The target was a lipocalin-like domain-containing protein from Capnocytophaga.

Target sequence: MKKFLIALAAVITLVACKSKDDNDTPNQLIGGWKLESITDNNQPIPLTECAKNVVIYSATETEEIFFKDDGTGKCVYDKDASIEKRPYRVRGNIVIATNPAIQQDYPAEFAIEGNKITFKVKATTQSGQTNRVLVFRKLSPQELTEIEKLKNLKP

Starting minibinder sequence: MTKEEFKKELYEVFKESGILFFNTKGAEKLVDALFDYDGDVEEIKEKYLDLFKDAFRGPMAPDPEEAVDITFEGIKELMEELQEERKQ

Modelled complex:
Amino acid sequence: MKKFLIALAAVITLVACKSKDDNDTPNQLIGGWKLESITDNNQPIPLTECAKNVVIYSATETEEIFFKDDGTGKCVYDKDASIEKRPYRVRGNIVIATNPAIQQDYPAEFAIEGNKITFKVKATTQSGQTNRVLVFRKLSPQELTEIEKLKNLKP
Amino acid sequence: MTKEEFKKELYEVFKESGILFFNTKGAEKLVDALFDYDGDVEEIKEKYLDLFKDAFRGPMAPDPEEAVDITFEGIKELMEELQEERKQ
Repeated sequence: MKKFLIALAAVITLVACKSKDDNDTPNQLIGGWKLESITDNNQPIPLTECAKNVVIYSATETEEIFFKDDGTGKCVYDKDASIEKRPYRVRGNIVIATNPAIQQDYPAEFAIEGNKITFKVKATTQSGQTNRVLVFRKLSPQELTEIEKLKNLKP
Repeated sequence: MTKEEFKKELYEVFKESGILFFNTKGAEKLVDALFDYDGDVEEIKEKYLDLFKDAFRGPMAPDPEEAVDITFEGIKELMEELQEERKQ
């Protein structure tokens, strides 16, 4: 009697542990983030202001906002480079977005510390792969509103 | 070869060259231009450098000029195959 009941409880617990938590867990990615720095193998890569793209995460979708120099040094929305909203999911410390054009997942390891998110990727060069680190700063609600306005000022 | 088949082959060249992160909107522009190109394949790098820069735009992509150099032999082979098919 006791052994049978204990075994049944263990079986139920194991079945209940089948995970769907990747998308049901509140995630810290939600918000807007602006590129702040890039390093390759601990060496900084120079960034112009217009090269500092924005990534936005909602609960279910991600969006990438790119800018271009309009010829006068002003950074304007670049609809030809910006990536429209697409689904994503989070699994532990990995964010996964699907490129629908080639049906391929792009996993990226991330860490959030304060108002910064860090992504770690391998970058391919002619001399081999480098360890690239991307740091983004979280946008304030006001800054995010300004980004949305820029999308609507499209030429 | 259809444009959709050509696009898949071009993205496979990127992947085989170790380039997994690229700008999909820029890459579609490059696909369009290369699919319509009927000139000397040795001139593609110089002629379409700005489209290559658009395809490899973004902080996760490699440096555009370097990415072009890394992928170019695979791209030339693909373009030679495409052009040979059309001229027969």

All structures and binding effects described here were computed rather than measured.

## Variant 1: L20P and R57K

Two binder loop residues were mutated together. L20 had only grazed target Q104 and Y106, whereas R57 had rested against target F66 and A81, hydrogen-bonded to the F67 backbone and formed a salt bridge with D78. Carrying L20P and R57K, the binder was predicted to interact far more weakly than the starting design. No reliable pose emerged. Lysine may have been unable to reproduce arginine's interactions, although neither mutation was tested alone.

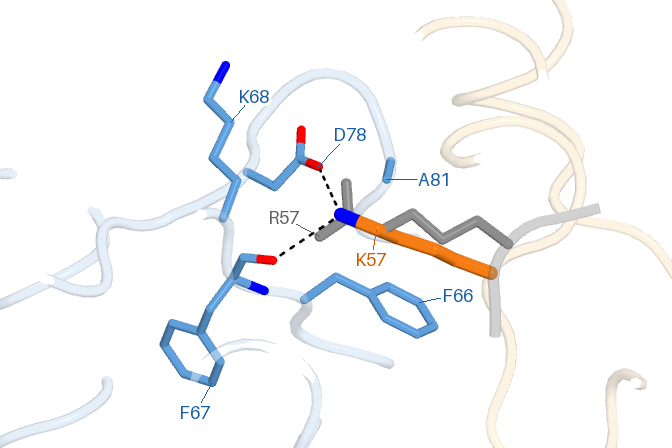
R57K near target F66, F67, D78 and A81, with the old side chain gray, the new one orange and target residues blue. The close-ups each come from a single predicted structure, whose polar contacts are dashed; the description keeps to bonds found in a majority of the models.

## Variant 2: D36E

Binder D36, in helix 2, had no persistent target contact. D36E left predicted binding essentially unchanged and was not retained. Glutamate likewise made no lasting contact, which probably explained the indifference.

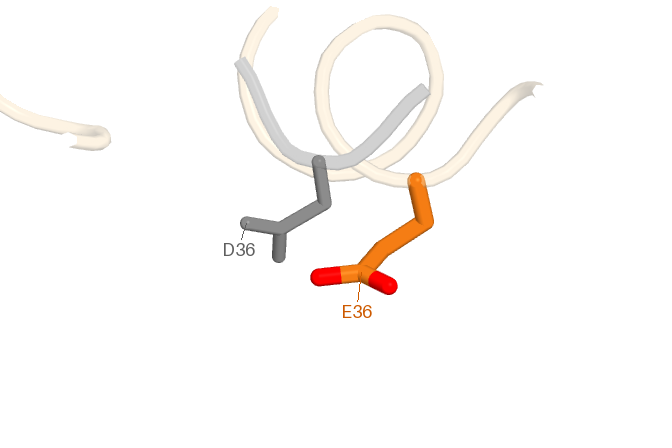
D36E, with no target residue near enough to be drawn.

## Variant 3: L20P and F21H

L20P was next paired with F21H in the same binder loop. L20 had brushed target Q104 and Y106, and F21 had lain against Y106. This variant was expected to bind more tightly than the starting design and became the running best.

The backbone of binder P20 hydrogen-bonded to target N99, and the residue packed against Q104. Binder H21 kept the Y106 contact and joined F22 and T24 in hydrogen-bonding to target R86, although binder P59 lost contacts. Proline may have stiffened the loop in a favorable shape, but the two contributions could not be separated.

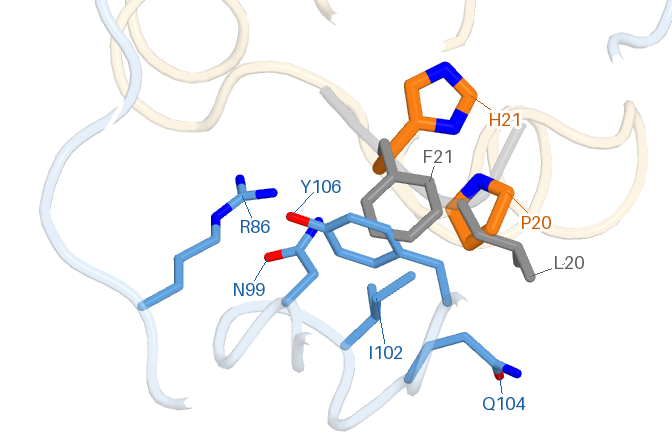
L20P and F21H near target R86, N99, Q104 and Y106, with the old binder superimposed on the new pose.

## Variant 4: N23Q

Binder loop residue N23 had hydrogen-bonded to the target A81 backbone and touched I83. When it was lengthened through N23Q, predicted affinity fell sharply. Glutamine met A81 without that hydrogen bond, and binder T24 lost its bond to target R86, suggesting that the extra methylene displaced the amide and disturbed the loop.

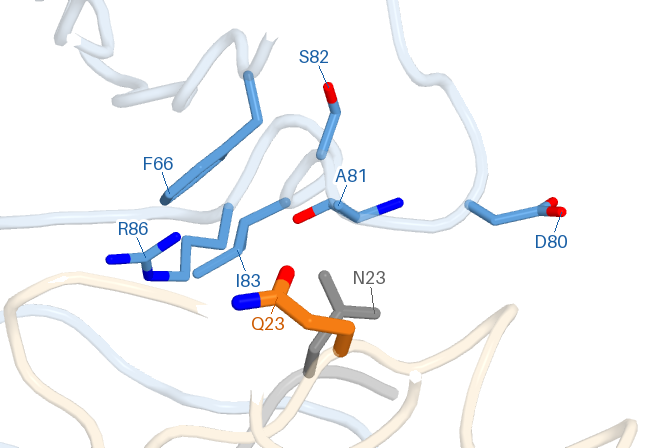
N23Q beside target D80, A81, S82, I83 and R86.

## Variant 5: N23D

N23D put a carboxylate in place of the binder amide that had bonded to target A81. The computed effect was a large loss of affinity. Aspartate only skimmed target N99 and A101, and binder F22 lost its bond to target R86. Although similar to asparagine in size, aspartate cannot donate a side-chain hydrogen bond and may have been repelled by target D80.

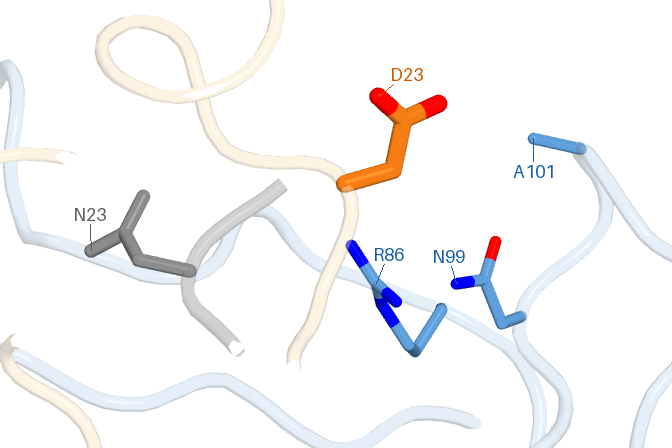
N23D near target R86, N99 and A101, with the old binder superimposed on the new pose.

## Variant 6: K29G

In binder helix 2, K29 had leaned against target D80 and formed a salt bridge with it. With K29G, the modelled interaction was far weaker than that of the running best. The binder could not be placed with confidence. Glycine removed the charge pairing and may also have destabilized the helix.

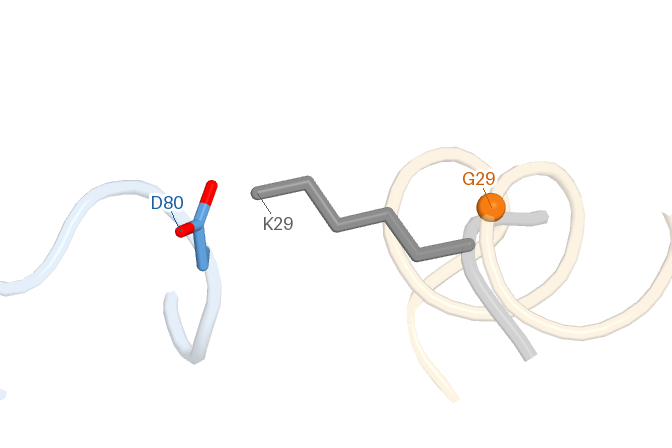
K29G beside target D80, with the variant superimposed on the earlier pose.

## Variant 7: N23P and E66G

This variant altered binder N23, which had engaged target A81 and I83, and E66 in helix 4, which had touched target T125 and hydrogen-bonded to the Q126 backbone. Together, N23P and E66G greatly weakened predicted binding. The pose shifted, leaving P23 against target N99 and P100 and G66 scarcely reaching Q126. Each mutation removed a hydrogen-bonding side chain, so either could have been responsible.

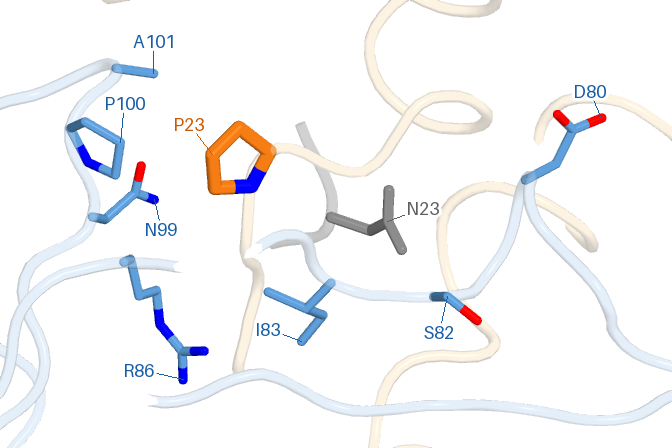
N23P among target I83, R86, N99 and P100.

## Variant 8: F22R

Binder loop residue F22 had packed against target I102 while its backbone bonded to target R86. The F22R variant was expected to bind far more weakly than the running best. No dependable pose was obtained, but a charged side chain was plausibly a poor substitute for an aromatic ring beside the hydrophobic I102.

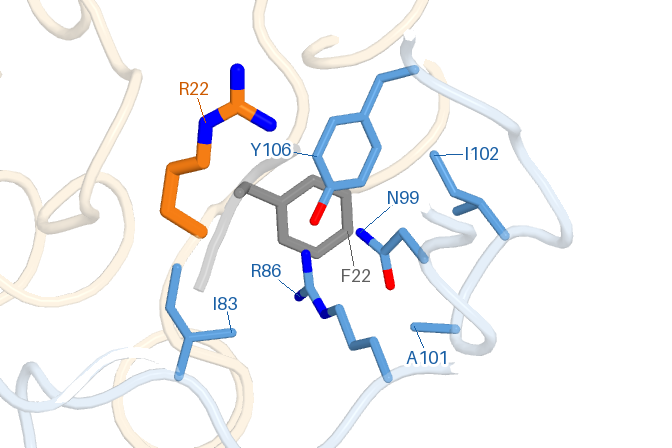
F22R near target R86, I102 and Y106, with the variant superimposed on the earlier pose.

## Variant 9: T24V

T24, in binder helix 2, had hydrogen-bonded to target R86. When T24V exchanged its hydroxyl for a methyl group, computed affinity dropped steeply. Valine touched target A101 instead, and binder N23 lost contact with target I83. Because threonine and valine are similar in shape, the missing hydrogen bond was the likely cause.

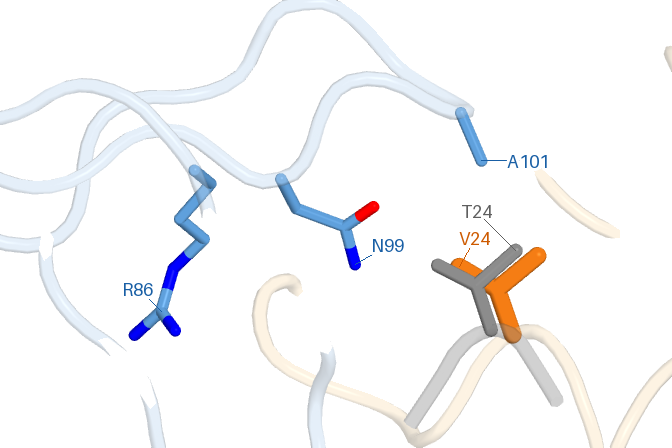
T24V near target R86, N99 and A101.

## Variant 10: N23S

N23S shortened the binder loop residue that had bonded to the target A81 backbone and touched I83. The result was a rise in predicted affinity, and N23S joined L20P and F21H in the running best.

In a shifted pose, serine hydrogen-bonded to the backbone of target D80 and S82 and rested against A81. Binder H21 gained a hydrogen bond to target E64 and contact with I83, and binder P20 reached target Y106, while some helix 4 contacts disappeared. The small hydroxyl side chain may have let the loop settle closer to the target.

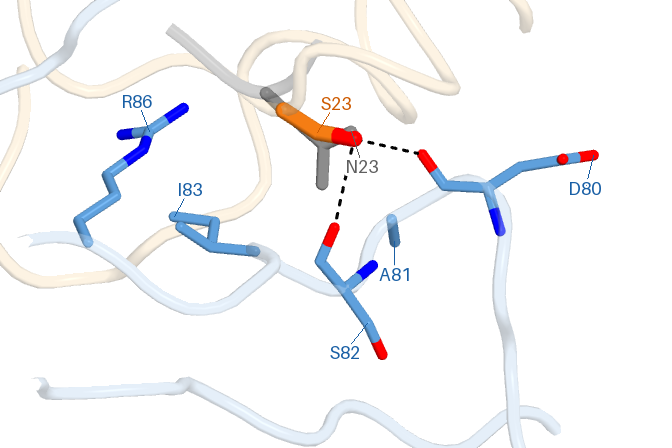
N23S beside target D80, A81 and S82, with the old binder superimposed on the new pose.

## Variant 11: S17N

S17, in binder helix 1, had formed no stable target contact. Carrying S17N, the binder roughly matched the running best in predicted binding. Asparagine also found no steady partner, and the mutation was not kept.

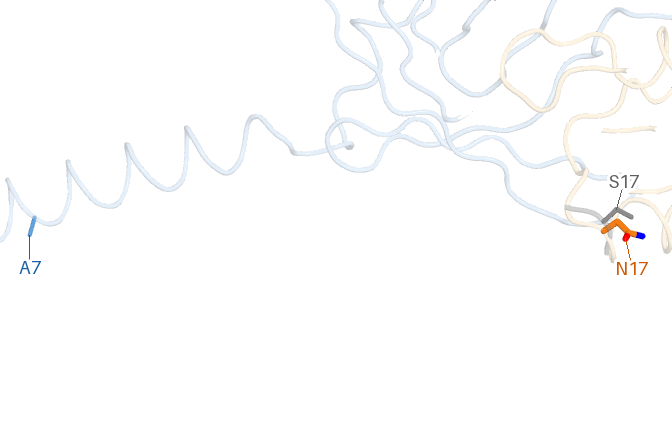
S17N with target A7.

## Variant 12: S23N and R86K

Binder S23 had bonded to target D80 and S82, whereas the binder's own R86, in helix 4, had no regular contact. S23N and R86K together markedly weakened modelled binding. K86 remained unengaged. Asparagine still bonded to the target backbone, at A81 and S82, but binder H21 lost target E64 and I83. This reversal of gains seen with N23S pointed to position 23 as the likelier cause.

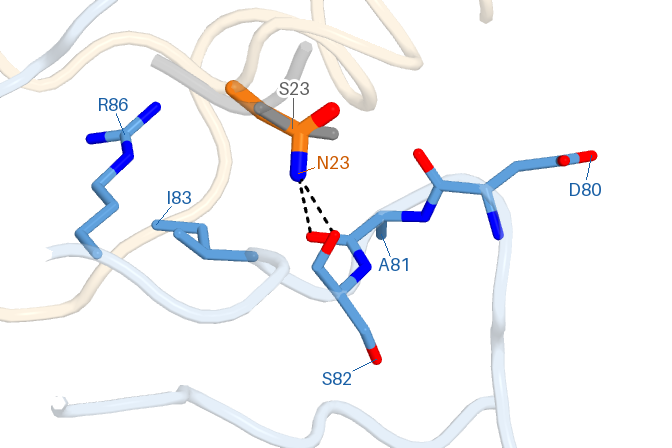
S23N beside target D80, A81, S82 and I83.

## Variant 13: S23R

S23R placed a long, positively charged side chain where the binder's serine had met target D80, A81 and S82. The variant was expected to bind much less tightly than the running best. Arginine lay against target F66 and A81 and bonded to the A81 and S82 backbone, yet binder P20, H21 and T24 lost contacts with target Y106, I83 and R86, respectively. Its bulk was apparently accommodated at its neighbors' expense, despite new contacts elsewhere.

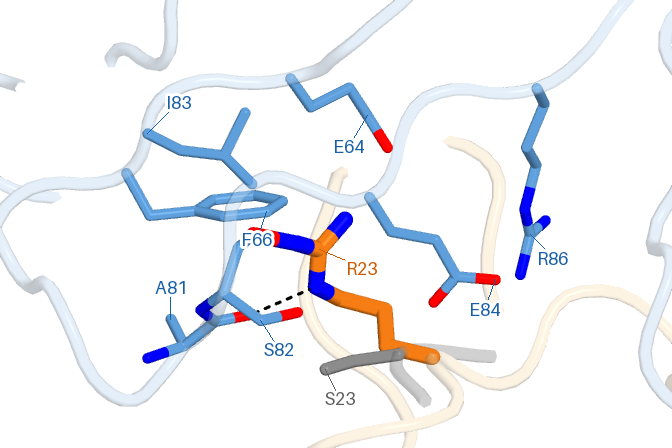
S23R among target F66, A81, S82, E84 and R86.

## Variant 14: S23I and E81R

Binder S23, with its bonds to the target backbone, was mutated alongside binder E81, a helix 4 residue without lasting target contact. With S23I and E81R, predicted affinity fell substantially. The pose moved, I23 lay against target I102, and binder P20 and H21 lost their bonds to target N99 and E64. Since R81 also lacked a partner, the branched, nonpolar isoleucine was the more probable cause, though it was not tested alone.

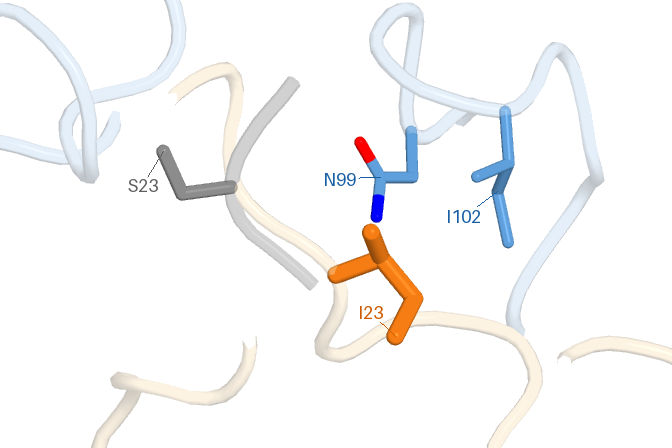
S23I near target N99 and I102, with the old binder superimposed on the new pose.

## Variant 15: E9L

E9L replaced a glutamate in binder helix 1 that had no consistent target contact. It had no appreciable effect on computed affinity and was not carried forward. Leucine did not engage the target either, consistent with a position outside the interface.

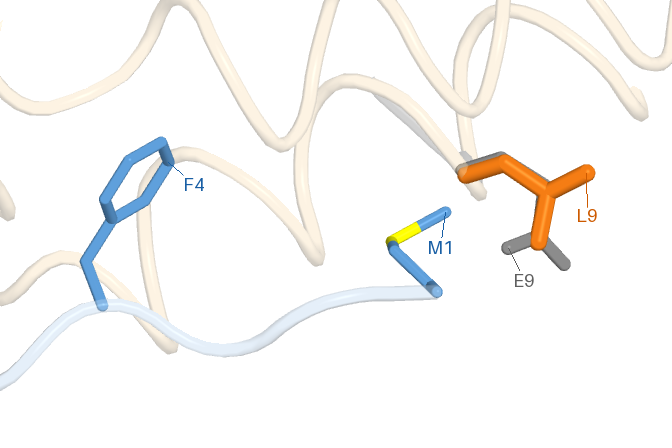
E9L with target M1 and F4.

## Variant 16: P62V

P62, in the binder loop preceding helix 4, had rested against target T124. Carrying P62V, the binder formed a stronger predicted interaction than the running best, which it replaced.

Valine itself only grazed T124. However, the backbone of binder A61 now hydrogen-bonded to that of T124, and the backbone of binder M60 bonded to target R132, while binder P59 lost its contacts with target F66, R132 and L134. Removing the proline ring probably freed the loop to align with the target strand.

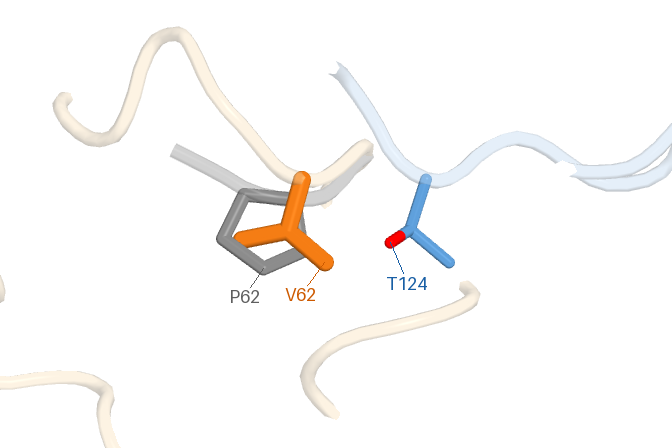
P62V beside target T124.

## The final design and the target's preferences

The best design combined L20P, F21H, N23S and P62V. It was predicted to bind far better than the starting design, with a confidently modelled interface.

Final sequence: MTKEEFKKELYEVFKESGIPHFSTKGAEKLVDALFDYDGDVEEIKEKYLDLFKDAFRGPMAVDPEEAVDITFEGIKELMEELQEERKQ

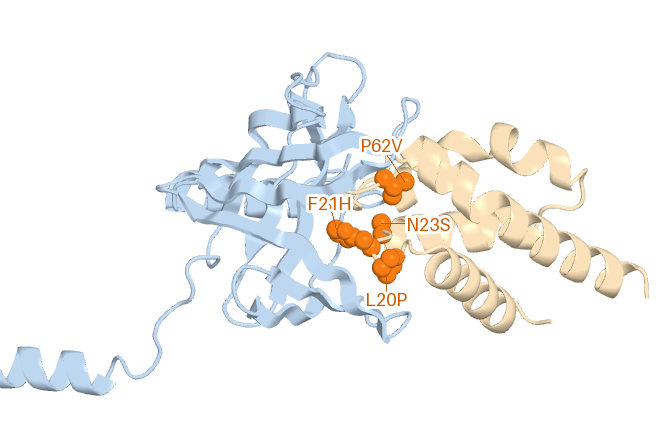
The final complex, with the target pale blue, the binder pale orange and the side chains that differ from the start as orange spheres.

The predictions favored a closely fitted binder segment at positions 20 to 24. Proline and histidine, supported only as a pair, suited positions 20 and 21 against target N99, Q104, Y106 and E64. Phenylalanine was preferred over arginine at 22, beside target I102, and threonine over valine at 24, facing target R86. Position 23 called for a small, uncharged hydrogen-bond donor to meet the target backbone at D80 to S82, with serine the best of those tried.

Elsewhere, the models favored binder K29 opposite target D80 and, less certainly, binder R57 opposite target D78. Valine was preferred to proline at binder position 62, apparently because it allowed backbone pairing with target T124. Binder M60 covered the hydrophobic target residues F119, V121 and L134, and binder D63 formed a salt bridge with target R132, although neither was varied.

The predictions argued against bulky, charged or nonpolar residues at binder position 23, and against removing the hydroxyl at 24 or the lysine at 29. Mutations at binder positions 9, 17 and 36, which lacked steady contacts, offered no predicted benefit.